# Mutating a nanobody against recombination protein RecR

The target was recombination protein RecR: MANHLLEEMVDALSSLPGIGRKSAFRISFHLLRLEQGHFNHFIHQLTNTKNKIKFCKRCGSYAETEICNICTSEKRDTHTFCVVEQPEDIFFIENTREFHGKYHVLNGVISPLEGIGPKDLRIKELLERIEPEQIKEVLVATNPTLEGDATADYLASQLKPLSVDVTRIAYGITVGGSIELADQYTLGRAIRSRLQL

The starting nanobody, numbered sequentially rather than by an antibody scheme, was: QVQLVESGGALVQPGGSLRLSCAASGFTLNIKLMRWYRQAPGKEREWVAGINVVPGYVSYEDSVEGRFTISRDDARNTVYLQMNSLKPEDTAVYYCAALTRSSGRSSYTYWGQGTQVTVSS

Folding the sequences together gives this model.
């Protein structure tokens, strides 16, 4: 039945997040049945994107140019940063249409267990952008994990001496949700982050 | 499992230059970060420079910034440390390290055996 070529293809596809072995087999057979020109086009699109997408030299986002469109936009609030863990996070925050400032990508979070310290992240670059770009507020949008909160605390300690307002993205119960259905950690965090009326 | 082999260590005069190499082999697809460390006799091993595999972000210890350059050849799974304006205090055994991740949470650091750099007249 399967030969080593098919098994290698299935193994490669199985390495993708969310793709189990059963799905990898289905994808493999679909790709093998594609007309050769359609298959070549599919592969070309993947290769072209991977080869042409780069990382913005200023903020670290995915970009088609050396400096991304967000960093060069004059229509944005140029005095506010949103700091994110990964470039993918920008996509999700932009889709809300609630943030109109600029971004800075850290490329991770401080994680002693993984051996990741502040020097492994784009923190020096963040600090160096504050004065030249006249930044007055930094919104820290790392995830609400132990490491994400620790990174936010570290950033606050480094930014406050620069006379910058440091804010933390709020996390809470899902809109339309119920207290009964919220997990204990999420509910506890929502209570701690309660607002004055 | 990852194996790391450093090379390029030598005796050089102050002000000289040297290029270290670290070749990675074995199960290298899980490497996310590569670093250079150094250890002078009687001292603790200290971090010198690092490069993440994607997006290629580089970082340096303050004392070597401007003089040392870390780079990576993706095709050869090799990391380099270009050392310029060498000083006697740069004398040490230089070690390459690779930080890996497996399936999410586990991380492991692999070390090379080191290459000696000596800066003296």
């Amino acid at each position: 039945m399967a030969n080593h070529l098919l098994e290698e293809m299935v193994d490669a596809l199985s390495s993708l997040p969310g793709i189990g072995r059963k799905s990898a087999f289905r994808i493999s057979f679909h790709l093998l049945r594609l007309e050769q020109g359609h298959f070549n086009h599919f592969i070309h699109q993947l290769t072209n994107t991977k080869n042409k997408i780069k990382f913005c030299k200023r903020c670290g986002s995915y970009a088609e140019t050396e400096i991304c469109n967000i960093c060069t936009s004059e229509k944005r609030d140029t005095h506010t940063f949103c700091v994110v863990e990964q470039p993918e996070d920008i996509f999700f925050i932009e889709n809300t249409r609630e943030f109109h400032g600029k971004y800075h990508v850290l490329n991770g979070v401080i994680s002693p267990l993984e051996g990741i310290g502040p020097k492994d992240l784009r923190i020096k670059e963040l600090l160096e952008r504050i004065e030249p770009e006249q930044i007055k507020e930094v919104l820290v949008a790392t995830n609400p994990t132990l490491e994400g909160d620790a990174t936010a605390d570290y950033l606050a300690s480094q930014l406050k001496p620069l006379s910058v307002d440091v804010t933390r993205i709020a996390y809470g119960i899902t809109v339309g949700g119920s207290i009964e259905l919220a997990d204990q950690y999420t509910l506890g965090r929502a209570i701690r982050s309660r607002l004055q009326l | 499992q990852v194996q790391l082999v450093e090379s390029g260590g030598a005796l050089v005069q102050p002000g000289g230059s040297l290029r270290l190499s670290c070749a990675a082999s074995g199960f290298t697809l899980n490497i996310k970060l590569m670093r250079w460390y150094r250890q002078a006799p009687g001292k603790e091993r200290e971090w010198v420079a690092g490069i993440n595999v994607v997006p290629g972000y580089v970082s340096y210890e303050d004392s070597v910034e401007g003089r040392f350059t870390i780079s990576r050849d993706d095709a050869r799974n090799t990391v380099y440390l270009q050392m310029n304006s060498l000083k006697p205090e740069d004398t040490a055994v230089y070690y390459c390290a690779a930080l890996t991740r497996s399936s999410g949470r586990s991380s492991y650091t692999y070390w090379g055996q080191g290459t000696q750099v000596t800066v003296s007249s």

Every structure and outcome below was computed, not measured.

## Trial 1: glycine in place of Ser106

Glycine replaced Ser106, a CDR3 residue with no stable contact with RecR. The binder was predicted to match the starting baseline, which was retained. Glycine made no lasting contact either, and binder Tyr57 lost its hydrogen bond to the backbone of RecR Leu121.

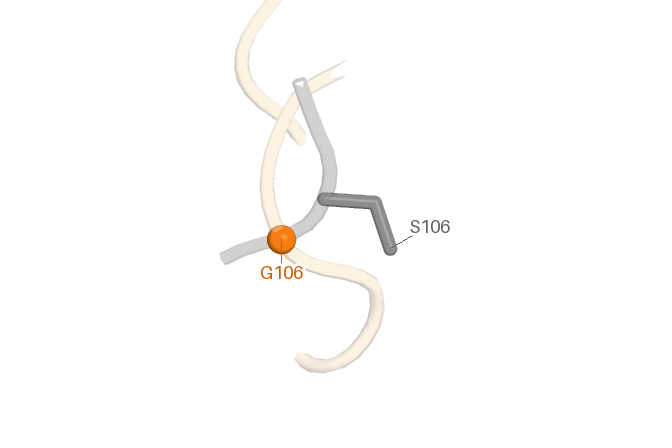
Glycine in place of Ser106, with old side chains gray, new ones orange and target residues blue, though none is near enough to appear here. Throughout, dashed lines are the polar contacts of just the one model drawn; some don't hold up in repeat predictions, and the text doesn't count them.

## Trial 2: alanine in place of Val54

Alanine replaced Val54 in CDR2, which rested against RecR Phe55. The variant's interface was predicted to be weaker, and it was discarded. No reliable binding arrangement emerged, but the starting design may have depended on valine's larger nonpolar surface meeting the ring.

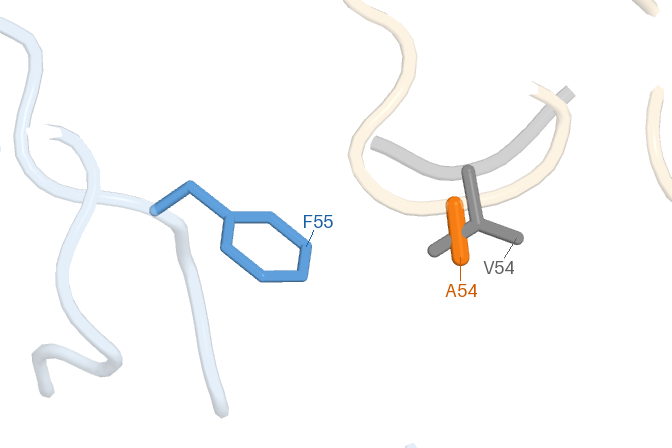
Alanine in place of Val54, with RecR Phe55.

## Trial 3: tyrosine in place of Ser59, histidine in place of Arg105

Tyrosine replaced Ser59, which hydrogen-bonded to the backbone of RecR Lys119, and histidine replaced Arg105, which grazed RecR Glu114. Predicted binding did not change, nor did the baseline. The binder shifted, with Tyr59 lying against RecR Asp120, Leu121 and Arg122 while binder Tyr57 lost part of its hold there. Gains and losses may have canceled.

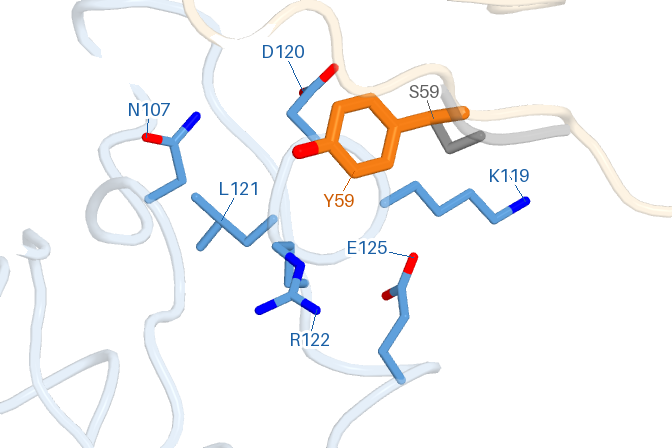
Tyrosine in place of Ser59, with RecR residues including Lys119, Asp120, Leu121 and Arg122.

## Trial 4: arginine in place of Lys32, valine in place of Pro55, glutamine in place of Thr109

Of the three residues replaced, Lys32 formed a salt bridge with RecR Glu114, Pro55 lay against RecR Phe55 and Asn107, and Thr109 had no stable partner. The triple mutant was predicted to outbind the baseline and replaced it. Val55 kept proline's partners, Arg32 and Gln109 made no lasting contacts, and binder Leu99 lost its packing against RecR Gly115. These contacts did not explain the gain.

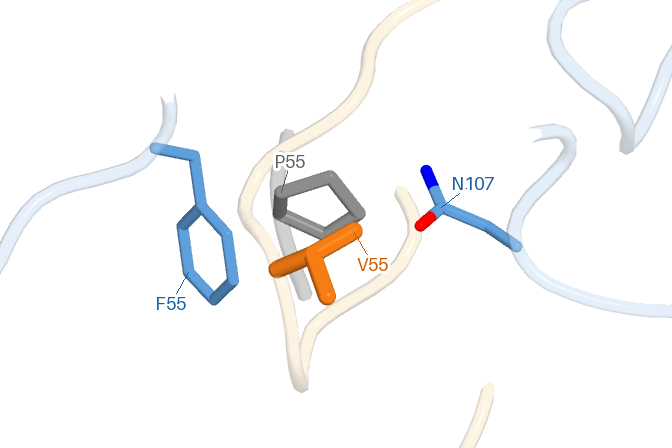
Valine in place of Pro55, with RecR Phe55 and Asn107.

## Trial 5: tyrosine in place of Leu29, asparagine in place of Arg101

Tyrosine replaced Leu29, which had no stable partner, and asparagine replaced Arg101, then salt-bridged to RecR Glu114. The modelled interface was probably weaker, so the baseline stood. Neither new residue engaged RecR steadily, and binder Val55 lost its packing. Removing a positive charge beside the glutamate may have contributed.

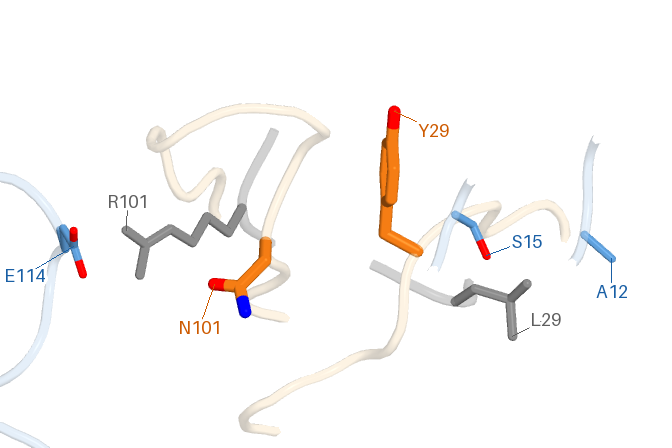
Tyrosine in place of Leu29 and asparagine in place of Arg101, with RecR Ala12, Ser15 and Glu114.

## Trial 6: glutamine in place of Asn52, threonine in place of Val55

Glutamine replaced Asn52, which brushed RecR Asn107, and threonine replaced Val55, which met RecR Phe55 and Asn107. Predicted binding declined, and the pair was dropped. Thr55 kept both partners, Gln52 hydrogen-bonded to the backbone of RecR Asp120, and binder Leu33 lost its packing against that aspartate. The longer glutamine may have disturbed the local fit.

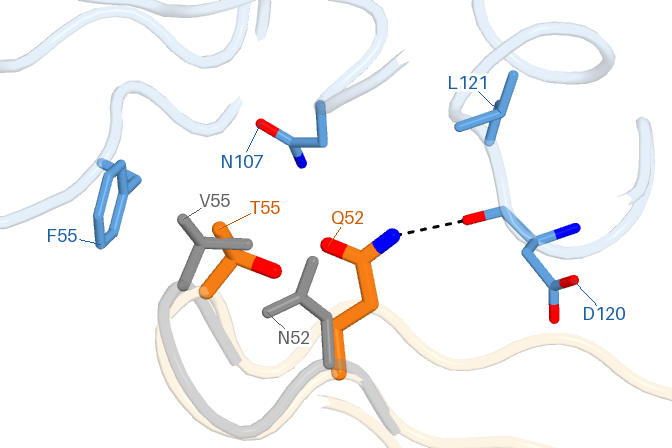
Glutamine in place of Asn52 and threonine in place of Val55, with RecR Phe55, Asn107, Asp120 and Leu121.

## Trial 7: threonine in place of Val55, glycine in place of Ser106

Threonine again replaced Val55 beside RecR Phe55 and Asn107, while glycine replaced the unengaged Ser106. This binder was predicted to outbind the baseline slightly and was carried forward. Thr55 packed against RecR Phe55 alone, and Gly106 grazed RecR Glu114. Neither could be credited separately, but the result pointed to glutamine as the previous trial's liability.

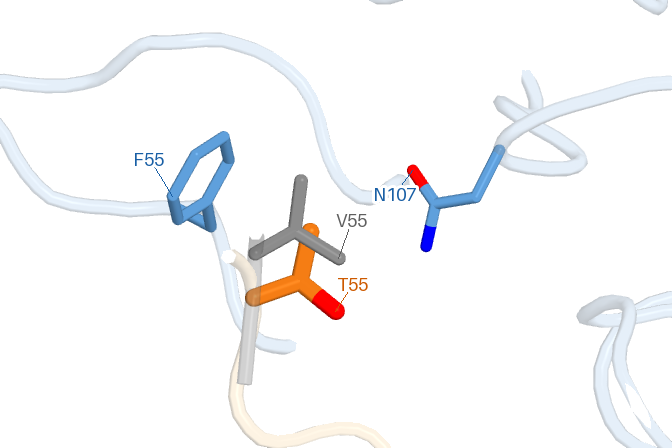
Threonine in place of Val55, with RecR Phe55 and Asn107.

## Trial 8: leucine in place of Arg32, arginine in place of Ser107

Leucine replaced Arg32, by now salt-bridged to RecR Glu114, and arginine replaced Ser107, which packed against and hydrogen-bonded to the same glutamate. The variant was predicted to bind worse and was discarded. Leu32 only skimmed RecR Ile116, while Arg107 lay against RecR Leu113 and Glu114, bonding to the former's backbone. Losing polar contacts to the glutamate was a plausible cause.

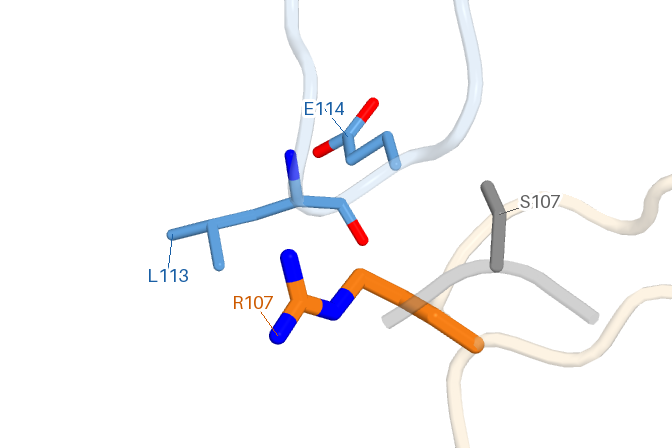
Arginine in place of Ser107, with RecR Leu113 and Glu114.

## Trial 9: valine in place of Thr55

Valine returned in place of Thr55, which rested on RecR Phe55. Computed binding was unchanged, so threonine stayed. Valine kept that contact, suggesting that the shared branched shape mattered more than the hydroxyl. Binder Arg32 lost its salt bridge, while binder Glu61 gained one with RecR Lys119.

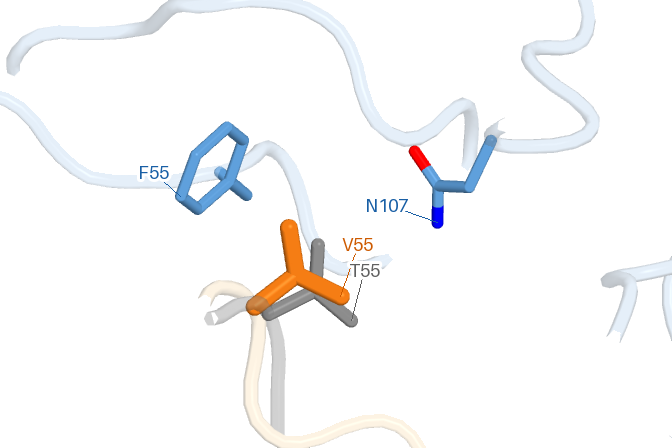
Valine in place of Thr55, with RecR Phe55 and Asn107.

## Trial 10: leucine in place of Ser102

Leucine replaced Ser102, a CDR3 residue without a stable target partner. The mutant was predicted to outbind the baseline slightly and succeeded it. Leucine found no stable partner either, leaving the gain unexplained by contacts.

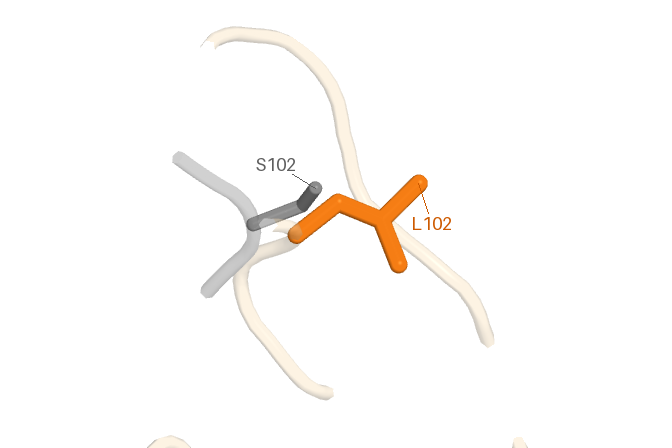
Leucine in place of Ser102, with no target residue near enough to show.

## Trial 11: tyrosine in place of Leu33, alanine in place of Val54

Tyrosine replaced Leu33, which lay against RecR Asp120, and alanine replaced Val54, now only brushing RecR Phe55. The variant was predicted to bind no differently and was not kept. Tyr33 reached RecR Ile116 as well as Asp120, and binder Arg101 formed a salt bridge with RecR Glu114. Either these gains offset alanine's smaller size, or valine had become dispensable.

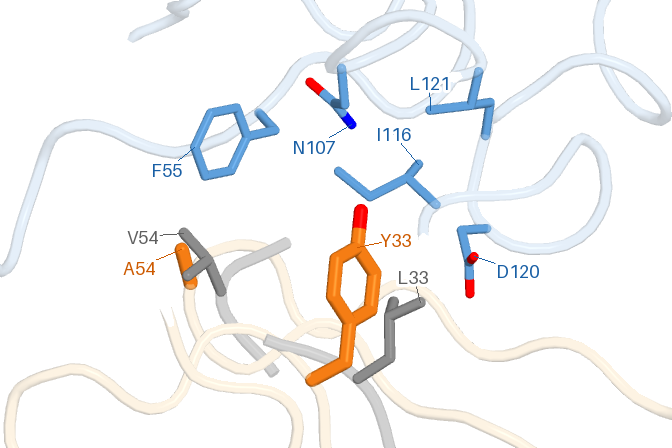
Tyrosine in place of Leu33 and alanine in place of Val54, with RecR residues including Phe55, Ile116 and Asp120.

## Trial 12: histidine in place of Leu99

Histidine replaced Leu99 in CDR3, which lightly touched RecR Glu114, Gly115 and Ile116. Predicted binding declined sharply, and leucine stayed. The mutant could not be placed reliably on RecR. A rigid, polar ring may have fitted poorly where leucine bordered this target segment.

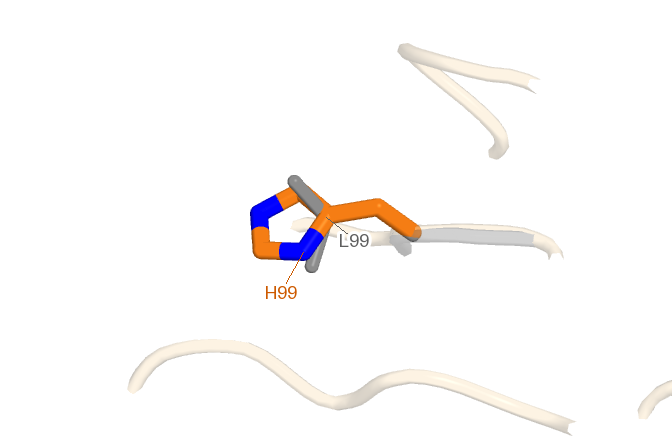
Histidine in place of Leu99, with the old binder overlaid on the new pose and no target residue near enough to show.

## Trial 13: tyrosine in place of Ser107

Tyrosine replaced Ser107, which sat against RecR Glu114 and hydrogen-bonded to its backbone. The binder was predicted to fall far short of the baseline and was dropped. Tyr107 packed against RecR Glu114 and Ile116 without that bond, and binder Arg32 lost its salt bridge. The ring was probably too bulky to reproduce serine's close approach.

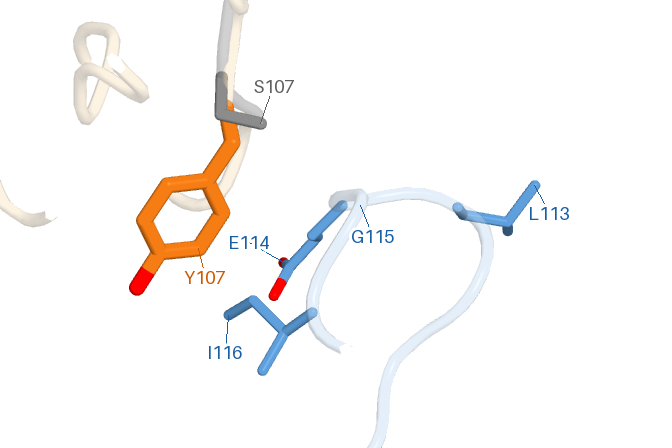
Tyrosine in place of Ser107, with RecR Leu113, Glu114, Gly115 and Ile116.

## Trial 14: tyrosine in place of Ser59, histidine in place of Gly106

Tyrosine replaced Ser59, which bonded to the backbone of RecR Lys119, and histidine replaced Gly106, which skimmed RecR Glu114. The predicted interface was far weaker, and the baseline stood. No dependable arrangement emerged. Since Tyr59 had been tolerated in trial 3, His106 or the combination may have been responsible, although the surrounding sequence also differed.

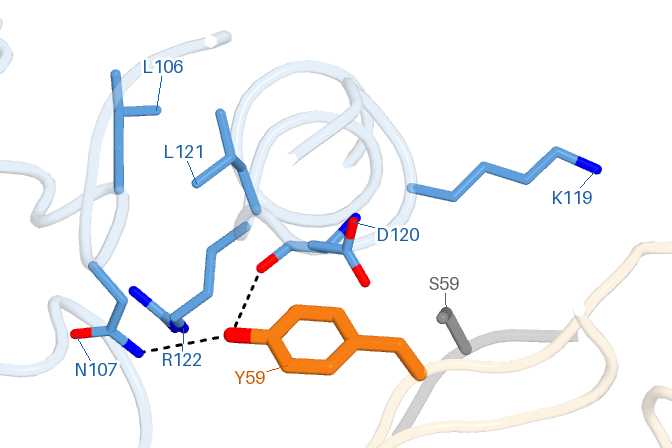
Tyrosine in place of Ser59, with RecR residues including Asn107, Lys119, Asp120 and Arg122.

## Trial 15: isoleucine in place of Leu33, alanine in place of Val54, valine in place of Thr55

Among the residues replaced, Leu33 met RecR Asp120, Val54 brushed RecR Phe55, and Thr55 rested on that ring. Predicted binding did not change, and the baseline remained. Each new side chain kept its predecessor's contact, suggesting that these sites accepted some variation in shape.

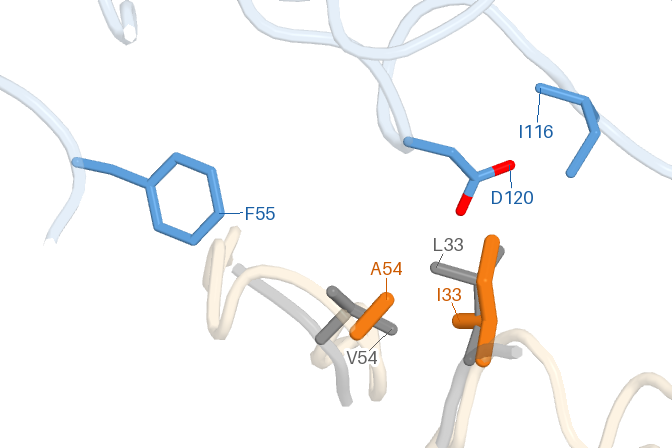
Isoleucine in place of Leu33 and alanine in place of Val54, with RecR Phe55, Ile116 and Asp120.

## Trial 16: arginine in place of Asn30, isoleucine in place of Leu33, valine in place of Thr55

Arginine replaced the unengaged Asn30, while isoleucine and valine again replaced Leu33 and Thr55, the partners of RecR Asp120 and Phe55. This binder was predicted to match the baseline and was not adopted. Arg30 found no stable partner, Ile33 kept its packing, and Val55 touched RecR only lightly. A new salt bridge between binder Asp62 and RecR Lys124 apparently brought no net benefit.

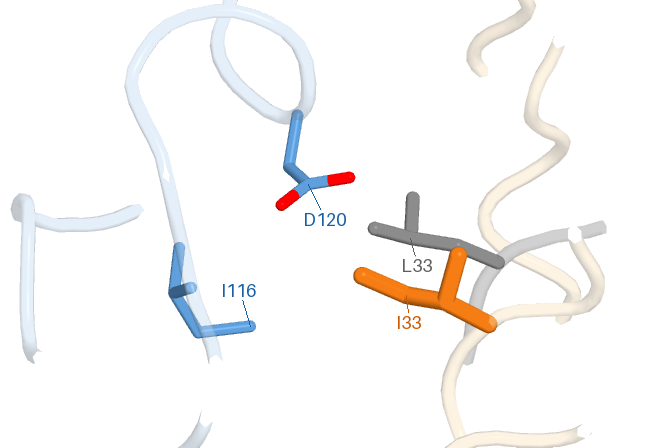
Isoleucine in place of Leu33, with RecR Ile116 and Asp120.

## Trial 17: tyrosine in place of Leu33, histidine in place of Tyr57, methionine in place of Leu99

Before these mutations, binder Leu33 met RecR Asp120, and binder Leu99 skirted RecR Glu114 through Ile116. Binder Tyr57 spanned RecR Asp120, Leu121, Arg122 and Glu125. The variant was predicted to bind worse and was discarded. Tyr33 and Met99 both reached RecR Ile116, but His57 retained only its packing against RecR Arg122 and hydrogen bond to Glu125. The smaller ring's reduced reach may have contributed, though its effect was not isolated.

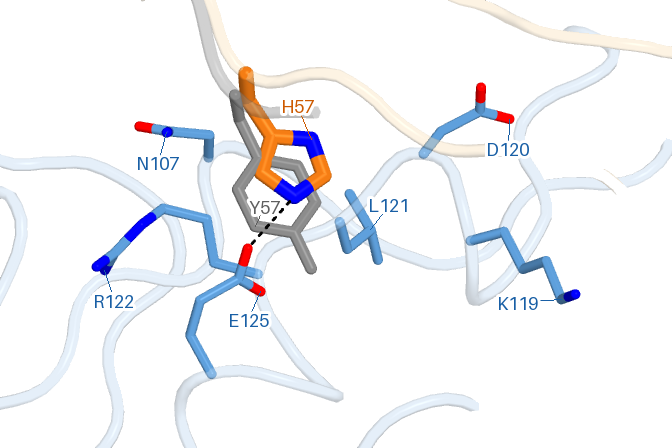
Histidine in place of Tyr57, with RecR residues including Asp120, Leu121, Arg122 and Glu125.

## The final design

The best design came from trial 10 and was predicted to bind far better than the start, with moderate confidence in its modelled interface. It carried arginine in place of Lys32, threonine in place of Pro55, leucine in place of Ser102, glycine in place of Ser106 and glutamine in place of Thr109.

Its sequence was: QVQLVESGGALVQPGGSLRLSCAASGFTLNIRLMRWYRQAPGKEREWVAGINVVTGYVSYEDSVEGRFTISRDDARNTVYLQMNSLKPEDTAVYYCAALTRLSGRGSYQYWGQGTQVTVSS

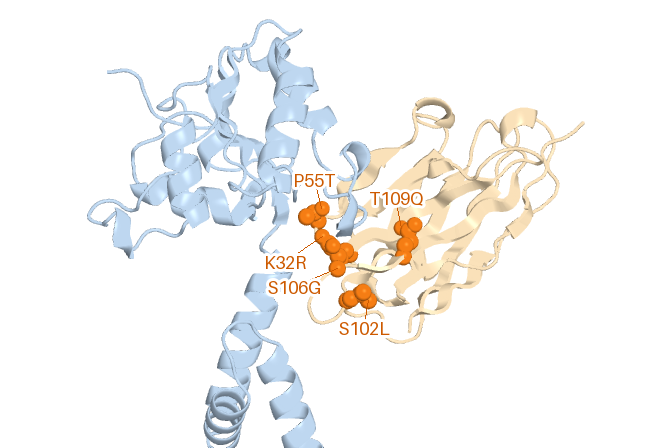
The final complex, with RecR pale blue, the binder pale orange and side chains that differ from the start as orange spheres.

## What the predictions favored

The predictions favored a binder that gripped RecR from Glu114 to Glu125 through complementary charges and backbone hydrogen bonds. Binder Arg35, Asp62 and Glu65 paired with RecR Asp120, Lys119 and Lys124, respectively, and binder Trp47 lay against that Lys119, although none was tested by mutation. Binder Arg32 paired with RecR Glu114, but this bridge could vanish without a net penalty.

Among the binder positions tested, the clearest preferences were for aliphatic leucine at 99 and small, hydrogen-bonding serine at 107. Combined mutations more tentatively supported a broad, hydrogen-bonding aromatic at 57 and small residues at 59 and 106. Branched threonine or valine suited position 55 against RecR Phe55, while position 33 accepted leucine, isoleucine or tyrosine. The predictions argued against histidine at 99, bulky residues at 107, and tyrosine at 59 combined with histidine at 106.